The target here is a chemotaxis protein from Cyanobacteriota, and the binder is a 72-residue minibinder built from three helices. No experiment stands behind what follows: the structures and binding effects alike are computed.

Target sequence: MNIRAPVNSLNTLKLIVMSLGQLTLACRIETVYKIVNRSQIHSSGLGYTGLTHIGEHTAVVIDLHRKLFNTPLADEPGYFVLIKPQTGDLLAIPVITSPNLMDIQHKQIRALPDPYRQSDTLNIASHVAVIPHKDKHLTIFVIDENSLI

Starting binder sequence: NAKEMLEMLKKGGLFSPEAIDAVADELFEEYAEEYKGASEEEKRKVRREMLLSLQAFLTALMKVLERLAKQQ

Structure prediction before any mutation:
Amino acid sequence: MNIRAPVNSLNTLKLIVMSLGQLTLACRIETVYKIVNRSQIHSSGLGYTGLTHIGEHTAVVIDLHRKLFNTPLADEPGYFVLIKPQTGDLLAIPVITSPNLMDIQHKQIRALPDPYRQSDTLNIASHVAVIPHKDKHLTIFVIDENSLI
Amino acid sequence: NAKEMLEMLKKGGLFSPEAIDAVADELFEEYAEEYKGASEEEKRKVRREMLLSLQAFLTALMKVLERLAKQQ
């Protein structure tokens, strides 16, 4: 008998967890292409979107902080979380602090009630996960990467 | 249509403090088994933390809809 059997069940998923103001959001790891230091953004001048160059790729910057709070992200060094949706362009989400990888059990994930999930424009996150972290509990909003634009 | 969505959600009271509090209750109940052995103080703390997070998120969503409705 293995004294210390692994408990890593196939019913888990991995989330890339990021802070955005007072909110905690996450992407499923499968949707994250890369996490890089932030580079210059070529703004469209039309709010929360812009363009940036990541190596050979051009990515659409989606400034979620500006989208959600109508204020720009602080002007300081940070990161892009690069997301590849099922269709469409590479997306870059700017964040200030380095994202963390967390293992979550599927049973910890719950859907938000249907009315809060009813629109491309409203459905930024359709699910939540609540986990213990340090001396409190995080409520993590799981991003729907196909609804960010 | 952001304007139509905003009016529907407001008509249903879905951004009211009472509705958001009900979502927090519902969410906490879905985790009740995980906190079965916790003290009543710990349960109240977890529920309070869920409520604060939901308030922040749902308030942000309402404001997104309001801004989009103005642009239409």

In the starting model, helix 3 of the binder lies along a largely hydrophobic surface. Its Phe57 packs against the target's Leu23, Ala125 and Phe141, while Leu61 and Leu65 cover the target's Leu122. Helix 2 meets a more polar edge: the binder's Glu30 forms a salt bridge with the target's Arg110, and Tyr31 hydrogen-bonds to the backbone of the target's Gln108 and Val130. The loop between helices 1 and 2 places Leu14 on the target's Pro115 and Tyr116. This design is the first template; each variant is compared with the template current at that point.

## Variant 1: L54T + F57L + V64W

Curator note — with L54T + F57L + V64W in place, the binder plausibly binds the target much worse, according to the model. The template stays. All three sites are on helix 3. Leu54 packs on the target's Phe141, but Thr54 turns to Tyr116. Leu57 keeps Leu23 and Phe141 yet loses Ala125, and Trp64 trades Leu68 for Lys67, Thr121 and Leu122. Perhaps the smaller, more polar Thr54 leaves Phe141 less well covered.

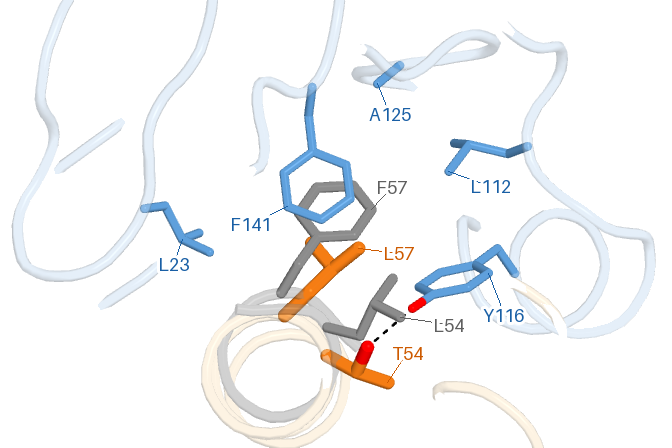
L54T and F57L in close-up, old side chains gray, new ones orange, and the target's Leu23, Leu112, Tyr116, Ala125 and Phe141 blue. In every panel, a dashed line is a polar contact in that particular model; the text counts only contacts that most of the models share.

## Variant 2: E34R + M50W + S53L

Consequence of E34R + M50W + S53L: strongly weakened binding, as predicted. The template is unchanged. In it, Met50 packs on the target's Val130, Ser53 sits against Thr139 and Phe141, and Glu34 only grazes Lys107 and Gln108. The variant's modelled placement is too uncertain for its new contacts to be read. The larger side chains at 50 and 53 may crowd this surface.

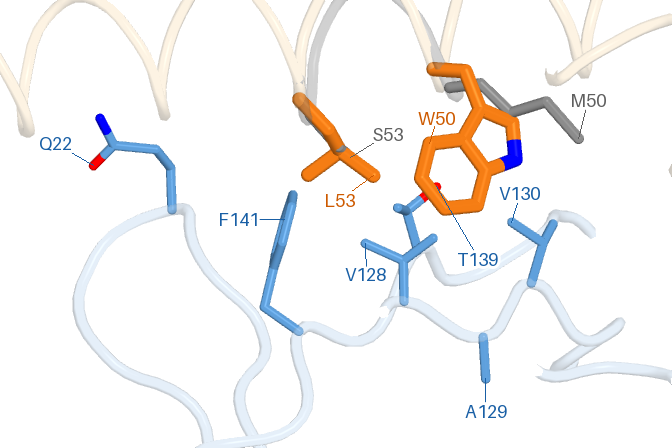
M50W and S53L laid onto the earlier design's pose, with the target's Gln22, Val128, Ala129, Val130, Thr139 and Phe141.

## Variant 3: L27Y + Y35N

With L27Y + Y35N introduced, the predicted affinity of the binder for the target falls sharply, so neither mutation is kept. On helix 2, Leu27 packs on the target's Arg110 and Val128; just beyond, Tyr35 packs on and hydrogen-bonds to His137. No trustworthy arrangement emerges for the replacements. Tyr27's polar hydroxyl may suit the space beside Val128 poorly, but the mutations are not separated.

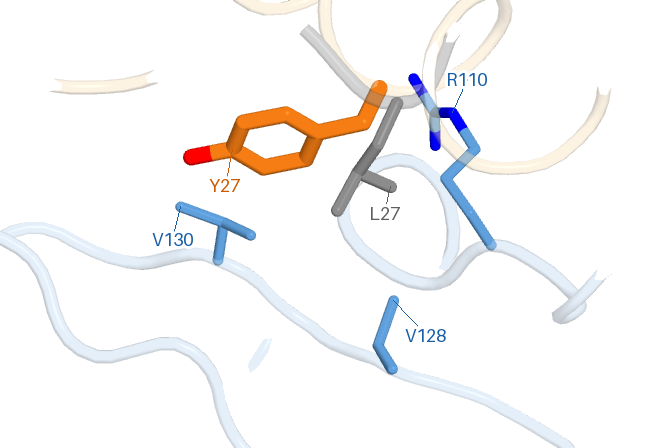
L27Y laid onto the earlier design's pose, with the target's Arg110, Val128 and Val130.

## Variant 4: A19E + E49S + A60V

Curator note — with A19E + E49S + A60V in place, the binder plausibly binds the target much worse, again by prediction. The template carries on as before. Ala19 lies close to the target's Tyr116, Glu49 packs on Lys136 and hydrogen-bonds to the backbone of His137, and Ala60 packs on Leu68. The variant's pose is unreliable, so the loss cannot be traced to one contact. Added bulk at 60 is one possible cause.

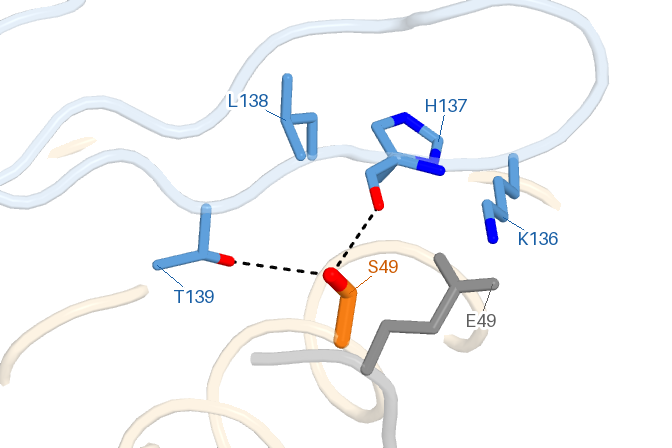
E49S in close-up, with the target's Lys136, His137, Leu138 and Thr139.

## Variant 5: E30M + E42R

Consequence of E30M + E42R: binding predicted to be far weaker, leaving the template in place. Met30 still packs on the target's Arg110 and keeps its backbone hydrogen bond there, but the salt bridge disappears. Leu27 also stops packing on Arg110. Residue 42 stays at the margin of His137 either way. A neutral Met cannot pair with Arg110's positive charge, which probably matters, though E42R may contribute.

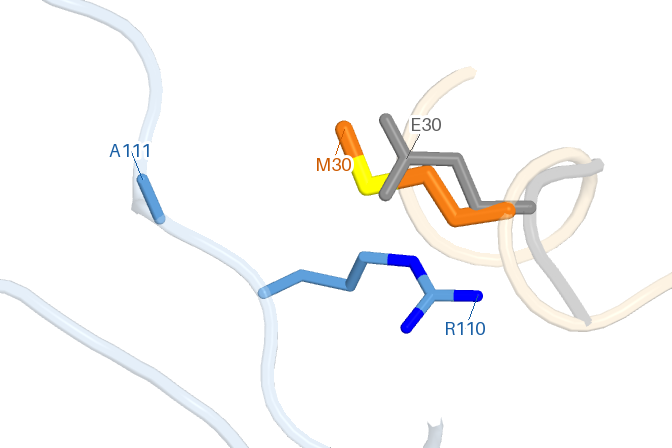
E30M in close-up, with the target's Arg110 and Ala111.

## Variant 6: L14V + E49Y + F57M

With L14V + E49Y + F57M introduced, the binder's affinity for the target drops steeply in the prediction. The template remains. It has Leu14 on the target's Pro115 and Tyr116, Glu49 at Lys136 and His137, and Phe57 among Leu23, Ala125 and Phe141. What replaces these contacts is unclear, because the model does not place the variant dependably. Met57 lacks the aromatic ring that Phe offers this hydrophobic patch, a plausible part of the loss.

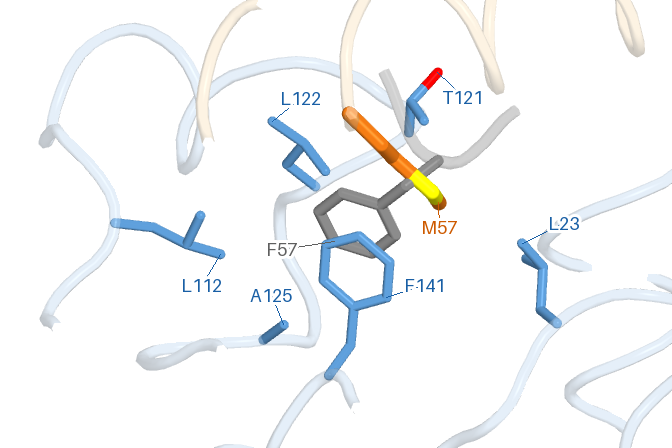
F57M in close-up, with the target's Leu23, Leu112, Thr121, Leu122, Ala125 and Phe141.

## Variant 7: E34H + K45R + A60I

Curator note — with E34H + K45R + A60I in place, the binder plausibly binds the target much worse, on the model's evidence. None of the mutations is carried forward. Lys45 hydrogen-bonds to the backbone of the target's Asp135 and packs on Lys136; Ala60 packs on Leu68; Glu34 is peripheral. The new interface cannot be read with confidence. As with A60V, extra bulk at 60 is a suspect, not a proven cause.

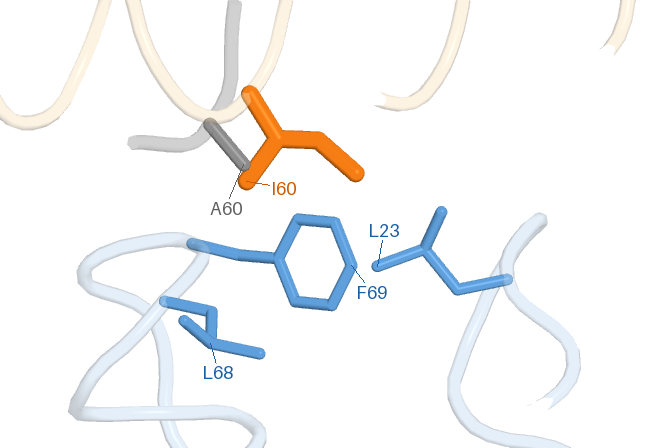
A60I in close-up, with the target's Leu23, Leu68 and Phe69.

## Variant 8: K45R + V46I

Consequence of K45R + V46I: binding predicted to be about the same, and the template is retained. Arg45 keeps the hydrogen bond to the backbone of the target's Asp135 but no longer packs on Lys136. Ile46 stays on His137, although the binder's Tyr35 loses its hydrogen bond there. Both mutations preserve the character of the side chain, positive at 45 and hydrophobic at 46, which may be why little changes.

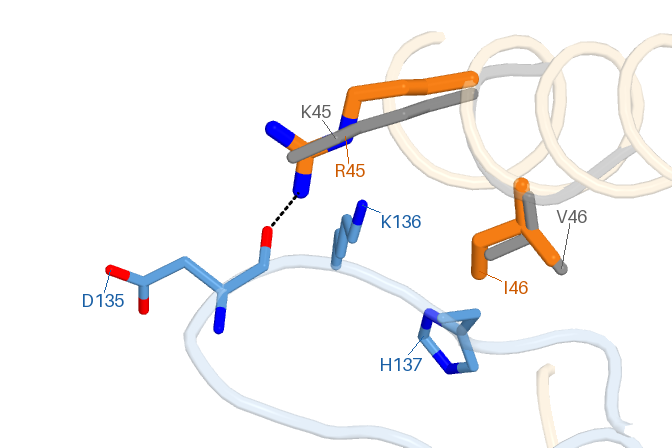
K45R and V46I in close-up, with the target's Asp135, Lys136 and His137.

## Variant 9: E34D + L58F

With E34D + L58F introduced, the predicted affinity of the binder for the target roughly holds steady. The template does not change. Asp34 gives up Glu34's already marginal contact, and Phe58 packs on the target's Tyr116 just as Leu58 does. Nearby, Leu68 takes over from Leu61 in covering Leu122. Both versions of residue 58 offer Tyr116 a hydrophobic surface, a likely reason for the similar result.

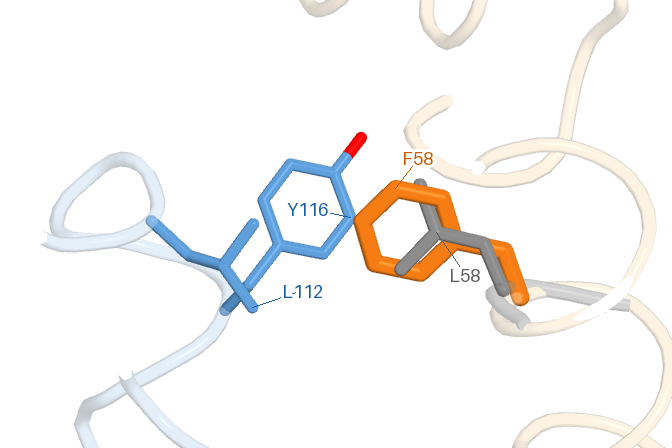
L58F in close-up, with the target's Leu112 and Tyr116.

## Variant 10: L14G + Y31K + E34Y

Curator note — with L14G + Y31K + E34Y in place, the binder plausibly binds the target much worse, if the model is right. The template stands. Its Tyr31 packs on the target's Gln108, Arg110 and Val130 and hydrogen-bonds to the backbone of Gln108 and Val130, while Leu14 covers Pro115 and Tyr116. The variant yields no dependable pose. Lys31 would bring positive charge near Arg110, a likely handicap, but Gly14 also removes a hydrophobic side chain.

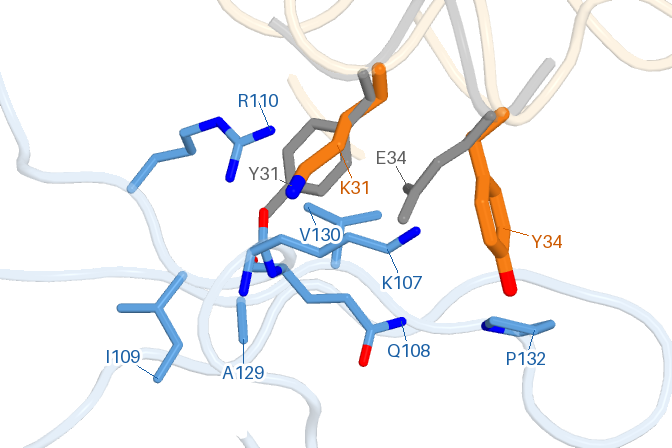
Y31K and E34Y laid onto the earlier design's pose, with the target's Lys107, Gln108, Ile109, Arg110, Ala129, Val130 and Pro132.

## Variant 11: L14Y + A56V

Consequence of L14Y + A56V: strengthened binding, as predicted. Both mutations enter the template. Tyr14 keeps the packing on the target's Pro115 and Tyr116 and the backbone hydrogen bond to Tyr116. On helix 3, Ala56 touches Gln22, whereas Val56 packs on Leu23 and Phe69. Val's larger hydrophobic side chain plausibly suits those neighbors, but the gain belongs to the pair.

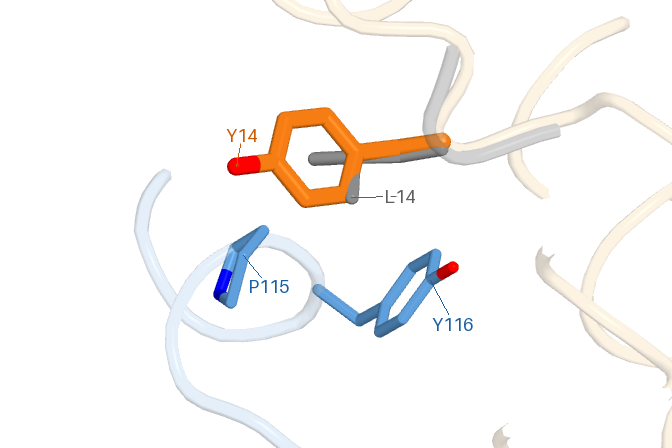
L14Y in close-up, with the target's Pro115 and Tyr116.

## Variant 12: V56L + R67H

With V56L + R67H introduced, the predicted affinity of the binder for the target falls, and the template keeps Val56 and Arg67. Leu56 holds on to the target's Leu23 and Phe69 and adds Gln22. Arg67, near the end of helix 3, hydrogen-bonds to the backbone of Lys67 and packs on Asn70; His67 makes no lasting contact. That lost polar anchor may explain the decline, though V56L is not tested alone.

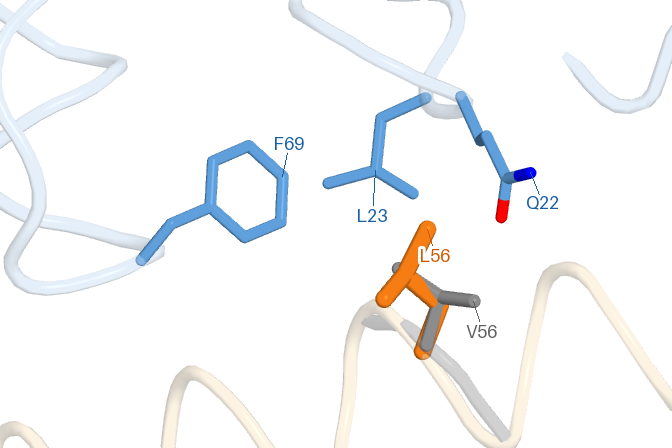
V56L in close-up, with the target's Gln22, Leu23 and Phe69.

## Variant 13: Y35L + E49T

Curator note — with Y35L + E49T in place, the binder plausibly binds the target about the same, by the model's estimate. The template is not replaced. Leu35 still packs on the target's His137 but loses the hydrogen bond, and Thr49 only brushes His137 and Thr139. Lys45 also drops its bond to Asp135's backbone. Meanwhile, Glu34 gains a salt bridge with Arg110, which may offset these losses.

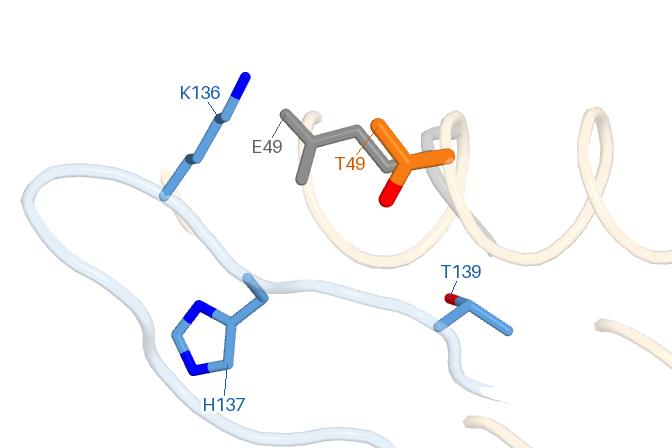
E49T in close-up, with the target's Lys136, His137 and Thr139.

## Variant 14: M5L + M50I

Consequence of M5L + M50I: binding preserved, in the prediction, and the template left as it is. On helix 1, Leu5 stays on the target's Gln118 but leaves Ser119. On helix 3, Ile50 packs on Val130 as Met50 does. Both mutations exchange one hydrophobic side chain for another, consistent with the small effect.

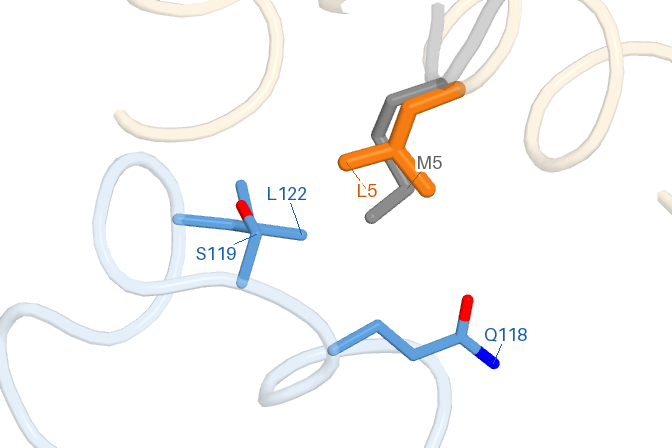
M5L in close-up, with the target's Gln118, Ser119 and Leu122.

## Variant 15: M5L + E34Q + V64I

With M5L + E34Q + V64I introduced, the predicted affinity of the binder for the target rises, and all three mutations join the template. Leu5 now packs on the target's Leu122. Gln34 hydrogen-bonds to the backbone of Val130, where Glu34 merely skims Gln108. Ile64 keeps Leu68, gains Lys67 and leaves Leu122, while Glu49 loses Lys136. Gln34's new polar contact may help, but no mutation is isolated.

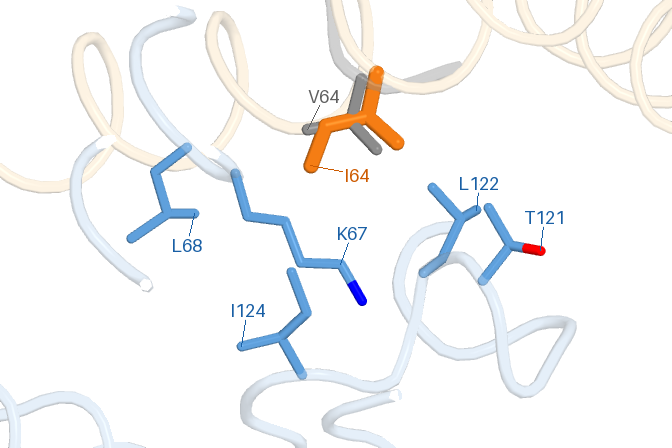
V64I in close-up, with the target's Lys67, Leu68, Thr121, Leu122 and Ile124.

## Variant 16: V23L + L27F + Y35N

Curator note — with V23L + L27F + Y35N in place, the binder plausibly binds the target better, as modelled. The template takes up all three. Leu23 keeps the target's Pro113 but loses Tyr116; Phe27 holds Arg110 and adds Val128. Asn35 has no steady contact, yet Tyr31 now packs on and hydrogen-bonds to His137, giving up Gln108. Glu30 loses its backbone bond to Arg110 but keeps the salt bridge. Phe27's broad hydrophobic ring may favor Val128.

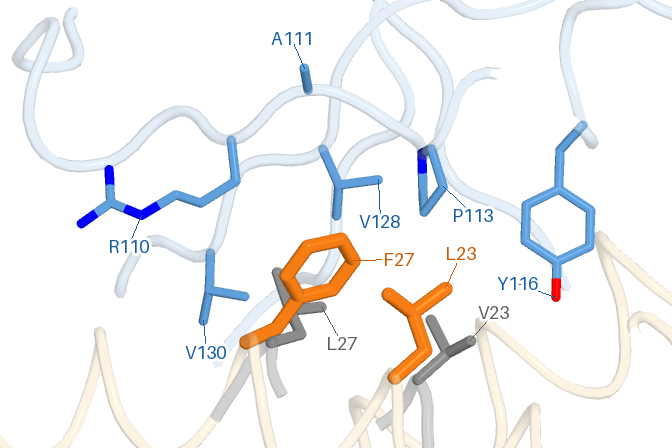
V23L and L27F in close-up, with the target's Arg110, Ala111, Pro113, Tyr116, Val128 and Val130.

## Variant 17: L23V + L58I

Consequence of L23V + L58I: little predicted change in binding, so the template keeps Leu at both positions. Val23 packs on the target's Pro113 and regains Tyr116, where Ile58 also remains. Phe27 adds Leu112, but Phe15 leaves Tyr116 and Glu49 leaves Thr139. The swaps are between similar hydrophobic side chains, which fits the near-even result.

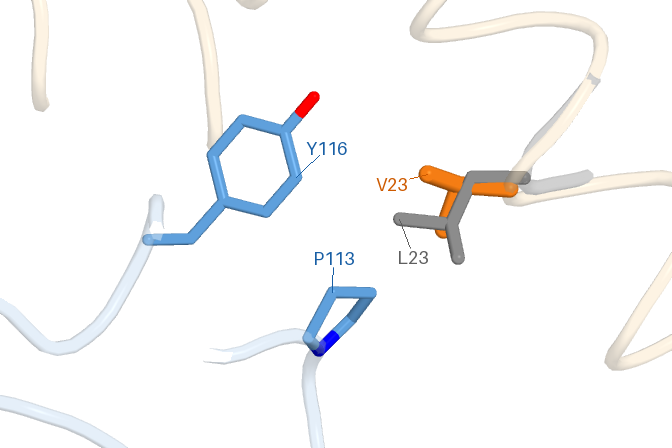
L23V in close-up, with the target's Pro113 and Tyr116.

## Variant 18: F15M + E30F + L58M

With F15M + E30F + L58M introduced, the predicted affinity of the binder for the target falls steeply, and the template is kept. Phe30 packs on the target's Arg110 without a salt bridge; Glu26 forms one instead. Met15 has only a faint hold on Tyr116, while Met58 still packs there. Losing the negative charge at 30 again coincides with a large drop, though Glu26's new bridge complicates that reading.

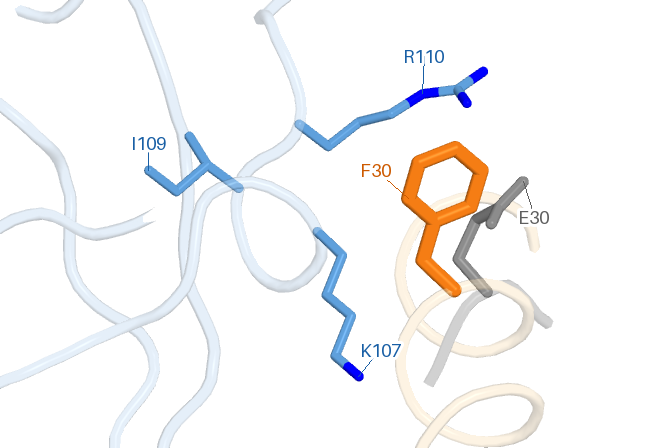
E30F in close-up, with the target's Lys107, Ile109 and Arg110.

## Variant 19: S53I + A60I + L61Y

Curator note — with S53I + A60I + L61Y in place, the binder plausibly binds the target much worse, the model suggests. The template survives. Ser53 packs on the target's Thr139 and Phe141, Ala60 on Leu68, and Leu61 on Leu122. The replacements have no pose firm enough to interpret. Greater bulk at these closely packed sites is a reasonable suspicion, but the contacts cannot confirm it.

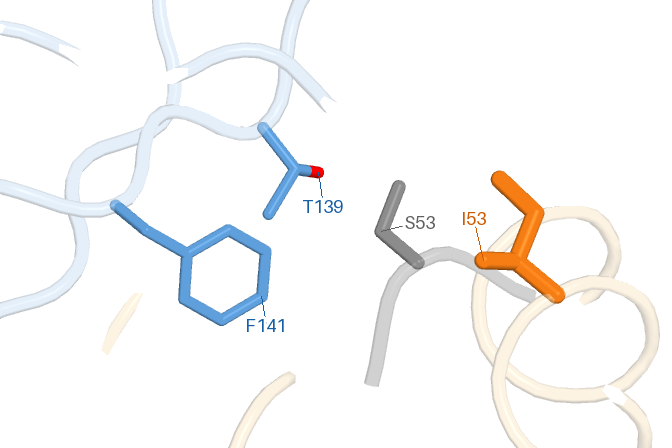
S53I laid onto the earlier design's pose, with the target's Thr139 and Phe141.

## The final design

The best design overall is the template formed at variant 16. It carries M5L, L14Y, V23L, L27F, E34Q, Y35N, A56V and V64I, and its predicted binding is far better than the starting design's.

Final binder sequence: NAKELLEMLKKGGYFSPEAIDALADEFFEEYAEQNKGASEEEKRKVRREMLLSLQVFLTALMKILERLAKQQ

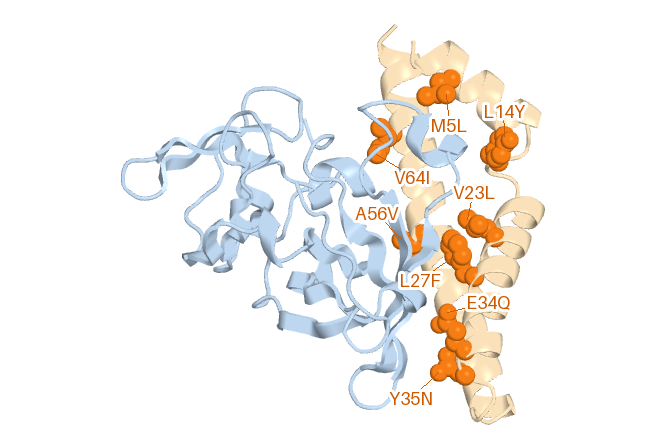
The whole final complex, target pale blue and binder pale orange, with side chains that differ from the start shown as orange spheres.

## What this target wants from a binder

The predictions favor a hydrophobic helix 3. Phe57 sits at its center, against the target's Leu23 and Phe141; Leu and Met there appear only in much weaker variants, never alone. Val56 and Ile64 belong to improved combinations, and Leu61 and Leu65 cover Leu122. Small residues look safest at 53 and 60, since every larger replacement tried there accompanies a large loss.

On helix 2, the predictions favor Glu30 opposite the target's Arg110, as both neutral replacements come with steep drops. They also favor Tyr31 and a hydrophobic, preferably aromatic, Phe27. Gln34 is part of an improvement and Asp34 is tolerated, whereas Arg, His and Tyr at 34 occur only in poor combinations. In the loop, Tyr14 suits Pro115 and Tyr116 better than Val or Gly appears to.

Other positions look more forgiving: Val or Leu at 23, Lys or Arg at 45, Val or Ile at 46, Met or Ile at 50, and Leu, Ile or Phe at 58. Position 35 depends on its partners, since Asn appears in both a poor variant and an improved one. The predictions advise against bulk at 53 and 60, loss of negative charge at 30, and positive charge at 31 or 34. Because most mutations were tested together, these remain preferences to test, not rules.